Side-chain edits in a minibinder against PTS sugar transporter subunit IIA

The target was PTS sugar transporter subunit IIA from Gammaproteobacteria, with the sequence: MDNQTTILRETLSPGRIRLNQDASSKKKALEICAAVLAEADDALDQDSILEALIAREKLGSTALEQGIALPHCRVGDCIKPLCALITLREGVDFEARDHQLSNILCALIVPEDSAEEHLDILAAIARLLSEPSNRQDILESASSSELYLKITDSEYYDHGD

The starting design, a minibinder of 65 residues, had the sequence: SELARLLILMYGAFFFDDYPPDSYTESYDEFERKLENVFKENPNISEEEFKKVFLEVYREIREKQ

Here is the predicted structure of the unmutated complex.
């Protein structure tokens, strides 16, 4: 079993992929992230996740480059890392250093006591998102279920040059 | 490479998330510079060796705080 796809299957689900969402601001985008992540477990409180995401963003932008943002926070009620993959129909200003608007959000919540296990999760996300063709597949996808099956198939990463 | 660049940015954004605002930008920038220099000097570095180097650089920067 491929470590890449095992991690994605454990942290992502078809229900946590939301395509072509509409957000008029960074705060609205974070609200979508919190709502999607809270669906993973009844113990997770959407408002608490949102507050933590906003607090993390004030420290410094979670925008990366190439239209990607990594909204993230540590949550006390979170028992394992959870990821949501969200695309925005129109990009939102996350204050990226390359000045690109963000239209792919990979939102991640982790337990407060998590340590080095994040290295492999972040690497799996990076392998997914670093290829321009993968980003194009994600942005062009119309079906969360079909995208999930594609990106959790080990053969998808055989062309990650 | 794009993978290396994205890893640097993600690790920086995530692993310094408990820093105070005054220190966050300086530490992230120092981290980014050091790891980019590692890739310049070792363009064929494996992902596993990169993780080891990341942890060394991270510990050095964290000890300054």
């Amino acid at each position: 079993m491929d470590n890449q796809t095992t991690i994605l299957r454990e942290t992502l689900s078809p229900g946590r992929i939301r395509l072509n969402q509409d957000a008029s601001s960074k705060k609205k985008a974070l609200e979508i992230c919190a709502a999607v992540l809270a669906e993973a477990d009844d113990a997770l409180d959407q408002d608490s996740i949102l507050e933590a995401l906003i607090a993390r963003e004030k420290l410094g932008s979670t925008a990366l480059e190439q239209g990607i943002a990594l909204p993230h926070c540590r949550v006390g009620d979170c028992i394992k890392p959870l990821c949501a993959l969200i695309t925005l129909r129109e990009g939102v200003d996350f204050e990226a250093r390359d000045h690109q608007l963000s239209n792919i959000l990979c939102a991640l919540i982790v337990p407060e006591d998590s340590a080095e296990e994040h290295l492999d999760i972040l690497a799996a996300i990076a392998r997914l998102l670093s290829e321009p063709s993968n980003r194009q597949d994600i942005l062009e996808s119309a079906s969360s279920s079909e995208l999930y099956l594609k990106i959790t198939d080990s053969e998808y990463y055989d062309h990650g040059d | 490479s794009e993978l290396a660049r994205l890893l640097i940015l993600m690790y920086g954004a995530f692993f310094f998330d408990d820093y105070p605002p005054d220190s966050y930008t300086e530490s992230y920038d120092e981290f980014e510079r050091k790891l980019e220099n590692v890739f310049k000097e070792n363009p064929n570095i494996s992902e596993e060796e990169f993780k080891k180097v990341f942890l060394e650089v991270y510990r050095e920067i964290r000890e300054k705080q």

No experiment stands behind the structures or binding outcomes described here; all are computed predictions.

The first step introduced F14W into helix 1 of the binder. Predicted binding trailed that of the template, meaning the best design so far, here the starting sequence. Tryptophan met the same target residues as phenylalanine (H72, L108, V110, H118 and L122), but the binder's neighbouring F15 lost contact with target H118 and L119, and the salt bridges of the adjacent binder loop rearranged. The larger ring may have fitted only at its neighbours' expense, and it was not kept.

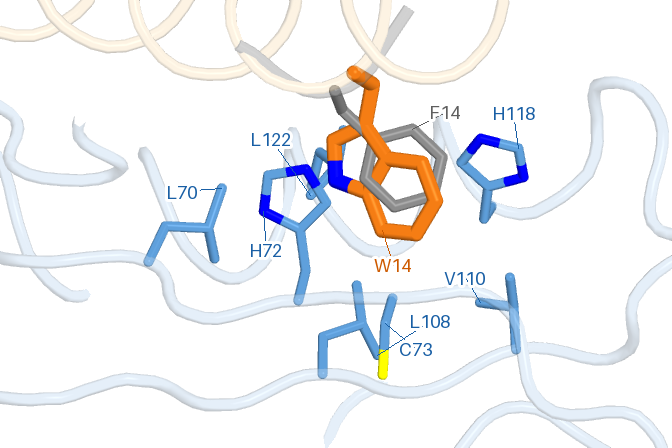
F14W, with the old side chain in gray, the new one in orange, and target residues including H72, L108, V110, H118 and L122 in blue. In every panel, a dashed line is a polar contact in that particular model; a bond that most other predictions lack is treated as absent in the text.

The next step paired F15L in helix 1 with Y28H in helix 2. With these edits in place, the binder was predicted to hold the target more loosely. Leucine still reached target L119 but no longer H118, and binder F14 lost its contact with target L108. Position 28 only grazed target R97 with either side chain. The missing aromatic ring at 15 therefore seemed the likelier cause, although the edits were not separated.

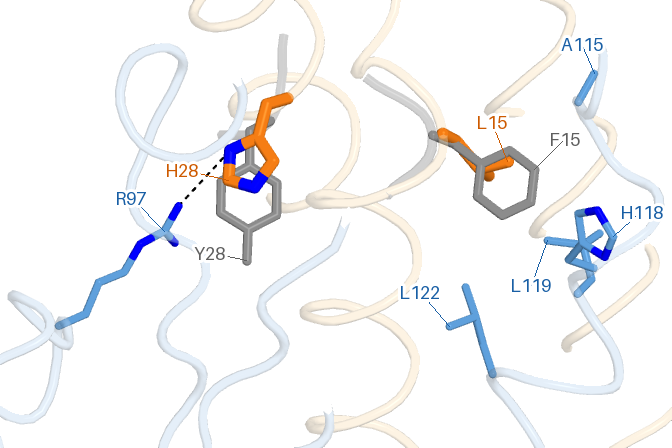
F15L/Y28H, shown with target R97, H118, L119 and L122.

L3V/Y11F, both in helix 1, was then tried, and modelled binding dropped sharply. Binder L3 had lain against target A126, R127 and S130, whereas the shorter valine reached only S130. Phenylalanine preserved the contacts of binder Y11 with target L119 and L122 but lacked the hydroxyl that had hydrogen bonded to the L119 backbone. Either loss, or both, could have accounted for the decline.

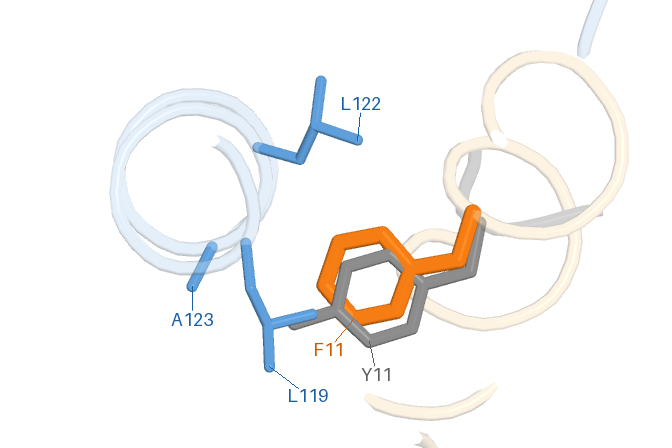
Y11F beside target L119, L122 and A123.

For E2Q/L9K, also in helix 1, computed binding resembled that of the template, which was retained. Neutral glutamine gave up a salt bridge to target R135 and a contact with S130, while staying against P132. Lysine kept the leucine's contacts with target L64 and E65 and added a salt bridge to the latter. One ion pair may have compensated for the other, or neither may have mattered much.

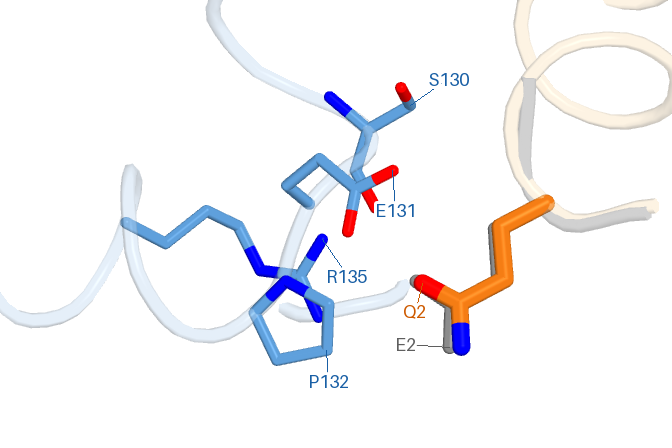
E2Q with target S130, E131, P132 and R135.

Once D17E/L55V was introduced, the binder was expected to bind more weakly. In the loop after helix 1, binder D17 had rested against target R56 and paired with R74; glutamate, equal in charge but longer, merely brushed target R56 and L59. In helix 3, valine lost the leucine's contact with target L119 and scarcely reached E116. Both sites loosened, so the cost could not be assigned to one alone.

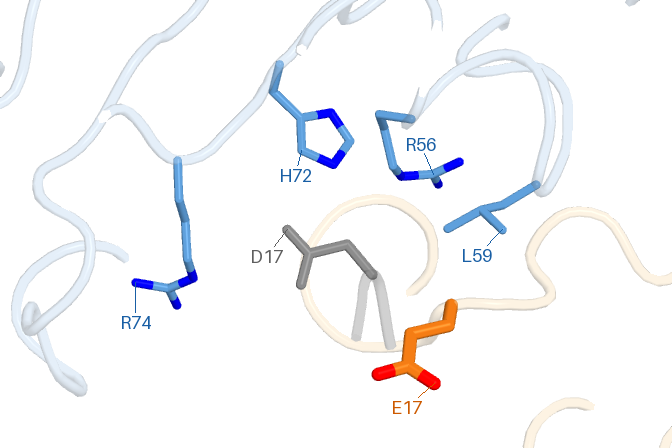
D17E near target R56, L59, H72 and R74.

The following step combined F14W/F15L, and predicted binding fell steeply. Tryptophan again occupied the site of the original phenylalanine, but leucine at 15 now made no stable contact with the target, and binder D17 switched its salt bridge from target R74 to R56. Because the loss exceeded that from F14W alone, the comparison suggested that the ring at position 15 contributed in its own right.

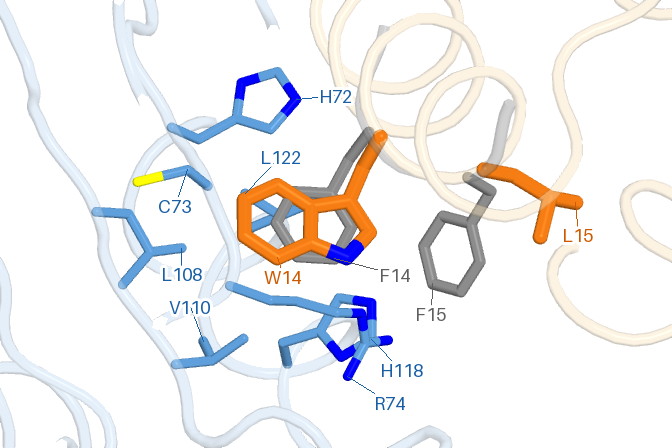
F14W/F15L among target H72, R74, L108, V110, H118 and L122.

Modelled binding by the L3M variant fell short of the template's. Methionine touched target A126, R127 and S130 just as leucine had, so its own contacts did not explain the result. Elsewhere, binder E47 exchanged its salt bridge to target R127 for contacts with target Q4 and A123, while binder D17 and Y24 parted from target R74 and L59, respectively. The penalty may thus have been indirect.

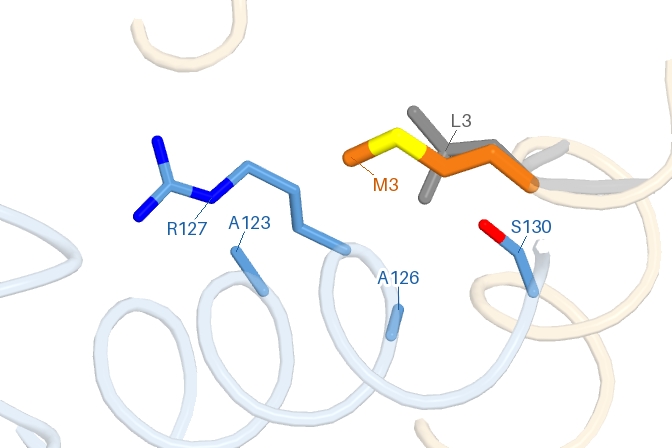
L3M against target A123, A126, R127 and S130.

With E2L, the binder was predicted to grip the target less tightly. Leucine kept the contact with target S130 and gained one with Q66, but it left P132 and could not replace the salt bridge to R135. Binder R59 also lost its pairing with target E116. Since E2Q/L9K had shed the R135 bridge without a net cost, the departure from P132 or the loss of a polar side chain may also have mattered.

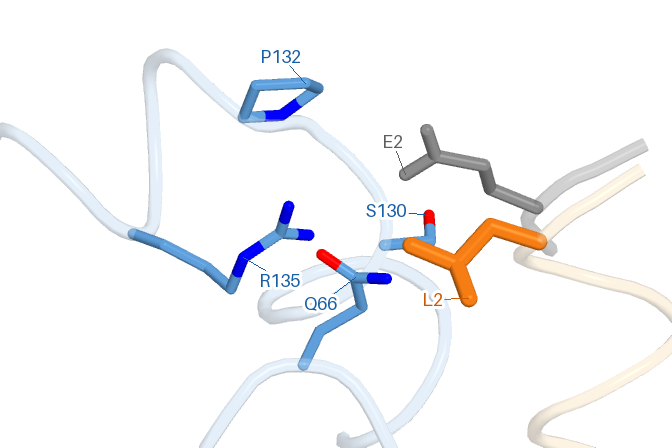
E2L with target Q66, S130, P132 and R135.

Y11D was tried next; computed binding dropped by a wide margin. The tyrosine had covered target L119 and L122 while donating a hydrogen bond to the L119 backbone. The variant could not be placed reliably on the target, leaving no new contacts to interpret. A short, charged aspartate was presumably ill suited to replace a ring lying on two leucines, where it would have to shed water without a compensating partner.

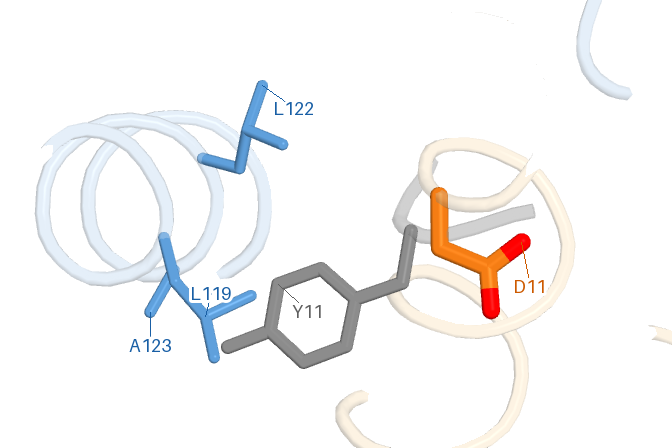
Y11D, shown with target L119, L122 and A123.

Predicted binding by the Y11W/F15W variant was close to that of the template, and the pair was not carried forward. Tryptophan at 11 preserved both the packing against target L119 and L122 and the backbone hydrogen bond, which its ring NH can donate. At 15 it still met target H118 and L119. These positions apparently had room for larger aromatic groups, unlike position 14.

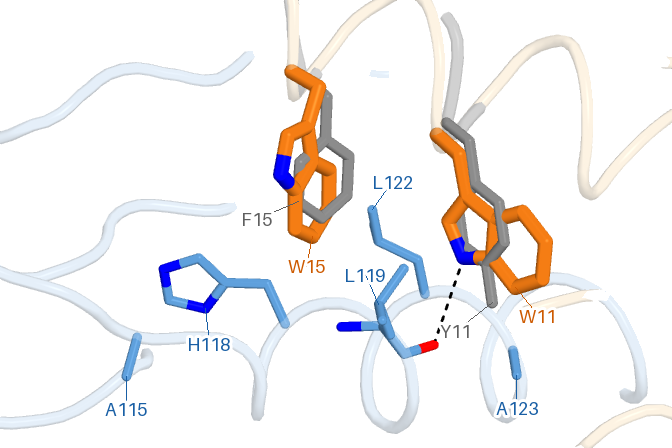
Y11W/F15W beside target H118, L119, L122 and A123.

When D17S was made, the binder was expected to bind much as before, and the template stood. Serine stayed against target R56 but formed no salt bridge with R74, and binder F15 slipped away from target H118. Neither contact therefore appeared essential. Together with the earlier glutamate variant, this hinted that a short side chain able to sit against R56 mattered more than negative charge.

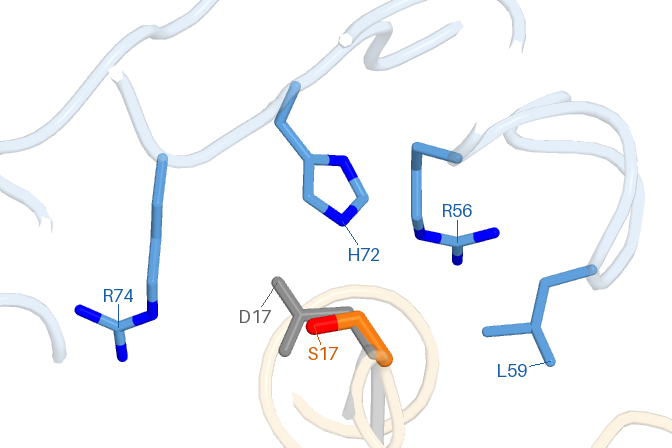
D17S near target R56, L59, H72 and R74.

The next edit was E47F in helix 3, and modelled binding held steady. A salt bridge to target R127 gave way to a nonpolar contact with target A123. The binder also lost the links from its D17, P21 and Y24 to target R74, L59 and R56, respectively. The new packing may have offset these losses, or they may have been cheap, as polar contacts exposed to water often are. Glutamate was retained.

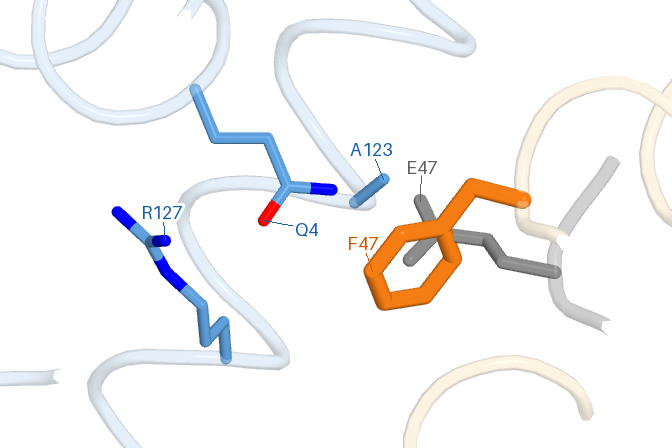
E47F with target Q4, A123 and R127.

Computed binding by L3Y/Y24F roughly matched that of the template, which again remained in place. Tyrosine at 3 lay against target A126 and R127, though no longer S130. In helix 2, phenylalanine at 24 lost the hydrogen bond to target R56 but rested on that residue as well as on L59 and G60. At least in combination, a ring at 3 and removal of the hydroxyl at 24 were tolerated.

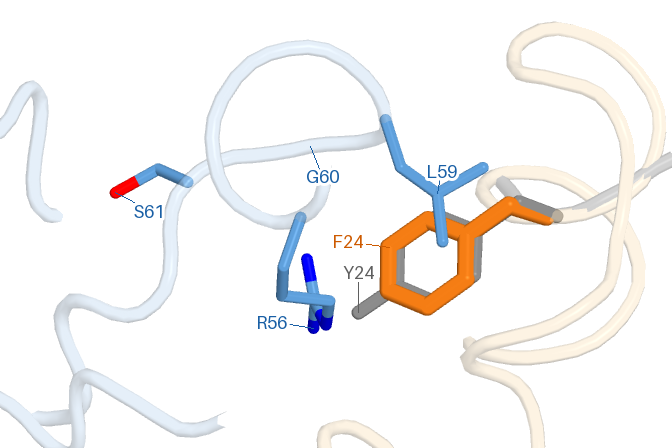
Y24F against target R56, L59, G60 and S61.

With Y11R/P21A, the binder was predicted to bind far more loosely. In the template, binder Y11 had engaged target L119 and L122, and the loop residue P21 had touched target L59. No dependable arrangement of the variant complex emerged. The resemblance to Y11D suggested that position 11 accepted neither sign of charge, although replacing a rigid proline with alanine could have contributed.

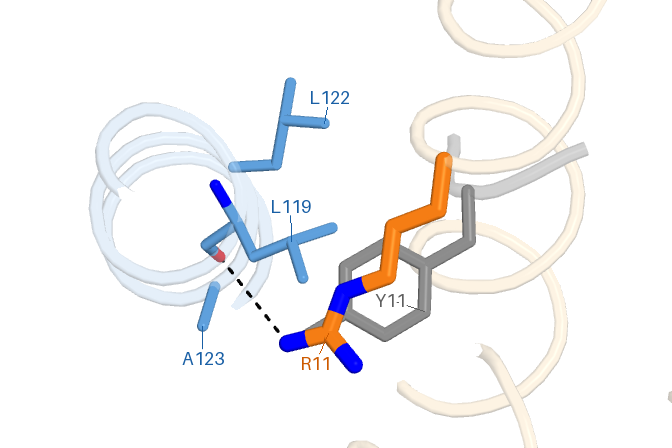
Y11R, shown with target L119, L122 and A123.

M10K was then tried in helix 1, and computed binding fell markedly. Methionine had nestled among target L64, L70, L122, I125 and A126, all of them nonpolar. The lysine variant yielded no trustworthy model of the complex. Although lysine is similarly long and flexible, its charged tip would have found no partner in this pocket, which probably explained the loss.

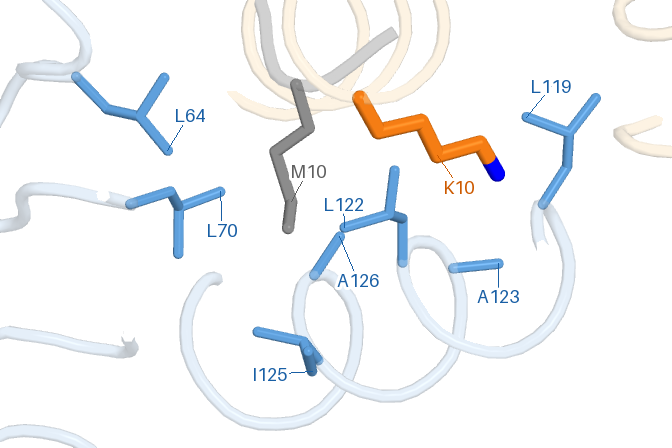
M10K with target residues including L64, L70, L122, I125 and A126.

Predicted binding by the Y28R variant surpassed that of the template, and it became the new template. The tyrosine in helix 2 had made only glancing contact with target R97, and the arginine placed a positive charge close to that same positive residue. Like charges ordinarily repel, so the contacts did not explain the gain. Binder D29 and E32, both paired with target R97, might have tempered the repulsion, but this remained conjecture.

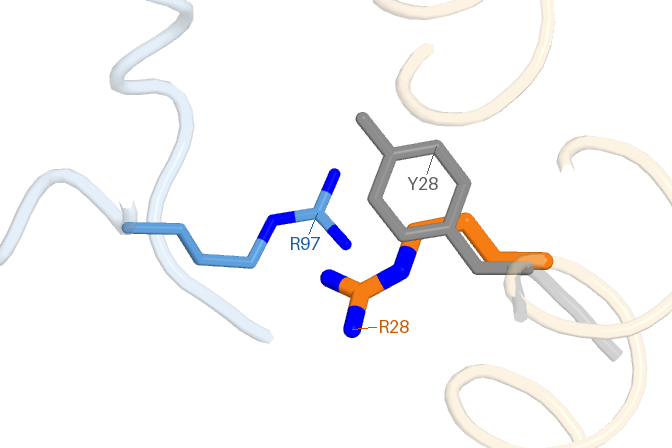
Y28R beside target R97.

Once Y24F was added to this template, the binder was modelled as binding about as well as before, and the edit was not kept. The hydrogen bond to target R56 was again replaced by packing against it, while contact with target L59 persisted. Made alone, the edit supported the inference that the hydroxyl at position 24 was dispensable when a ring remained.

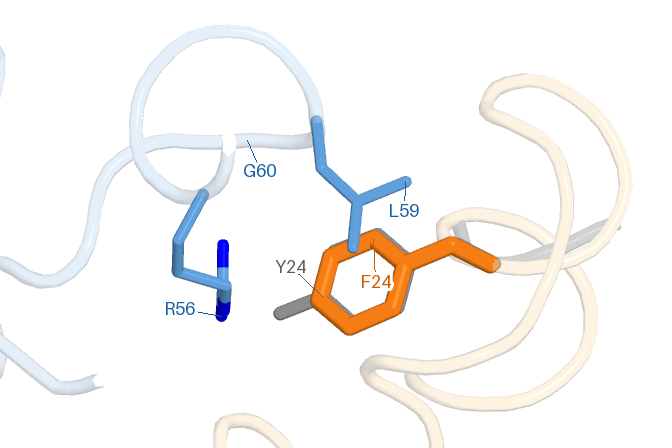
Y24F with target R56, L59 and G60.

L3F/P21K was tried on the same template; predicted binding rose, and both edits were adopted. Phenylalanine lay against target A126 and R127 and relinquished S130, as tyrosine had. Lysine exchanged the proline's contact with target L59 for a hydrogen bond to the backbone of target K58. The earlier neutral result with a ring at position 3 made this new bond a plausible source of the gain, but neither edit was tested alone.

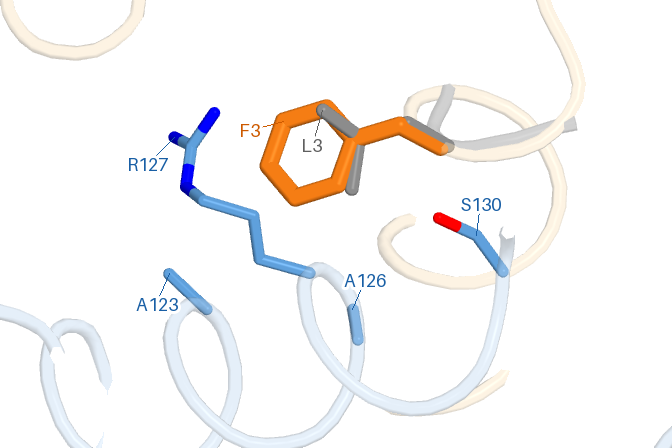
L3F against target A123, A126, R127 and S130.

The best design overall carried L3F/P21K/Y28R and was predicted to bind more tightly than the starting design. Its sequence was: SEFARLLILMYGAFFFDDYPKDSYTESRDEFERKLENVFKENPNISEEEFKKVFLEVYREIREKQ

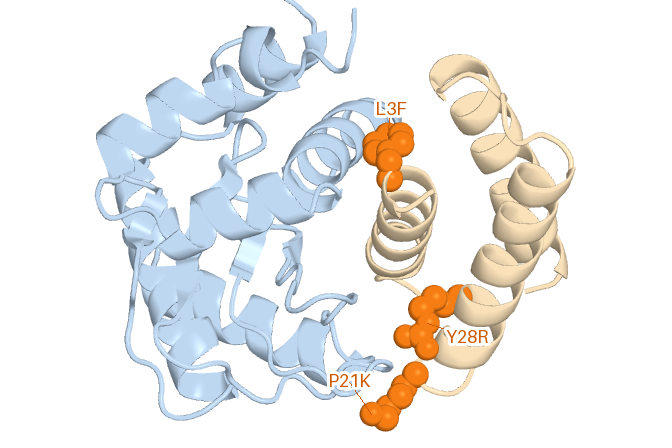
The whole final complex, with the target in pale blue, the binder in pale orange and the side chains of L3F/P21K/Y28R as orange spheres.

Taken together, the predictions favored a binder whose first helix presented a nonpolar face to the target surface around L64, L70, L119, L122 and A126. On the binder, this meant an uncharged, hydrophobic residue such as methionine at 10, an aromatic hydrogen bond donor (tyrosine or tryptophan) at 11, phenylalanine in preference to tryptophan at 14, and an aromatic ring at 15. Binder L6 and L7 lay on the same face but were never varied. Position 3 accommodated leucine or an aromatic ring, whereas variants with methionine or valine there fared worse.

Around this core, the predictions favored arginine at binder position 28, lysine at 21 together with phenylalanine at 3, and a polar residue at 2. They were also consistent with keeping a short side chain at 17, a ring at 24 and leucine at 55. Individual salt bridges to target R74 and R127 appeared replaceable. The changes most clearly to be avoided were charge at binder position 10 or 11 and the pairs L3V/Y11F and F14W/F15L, both of which eroded the contacts of the first helix.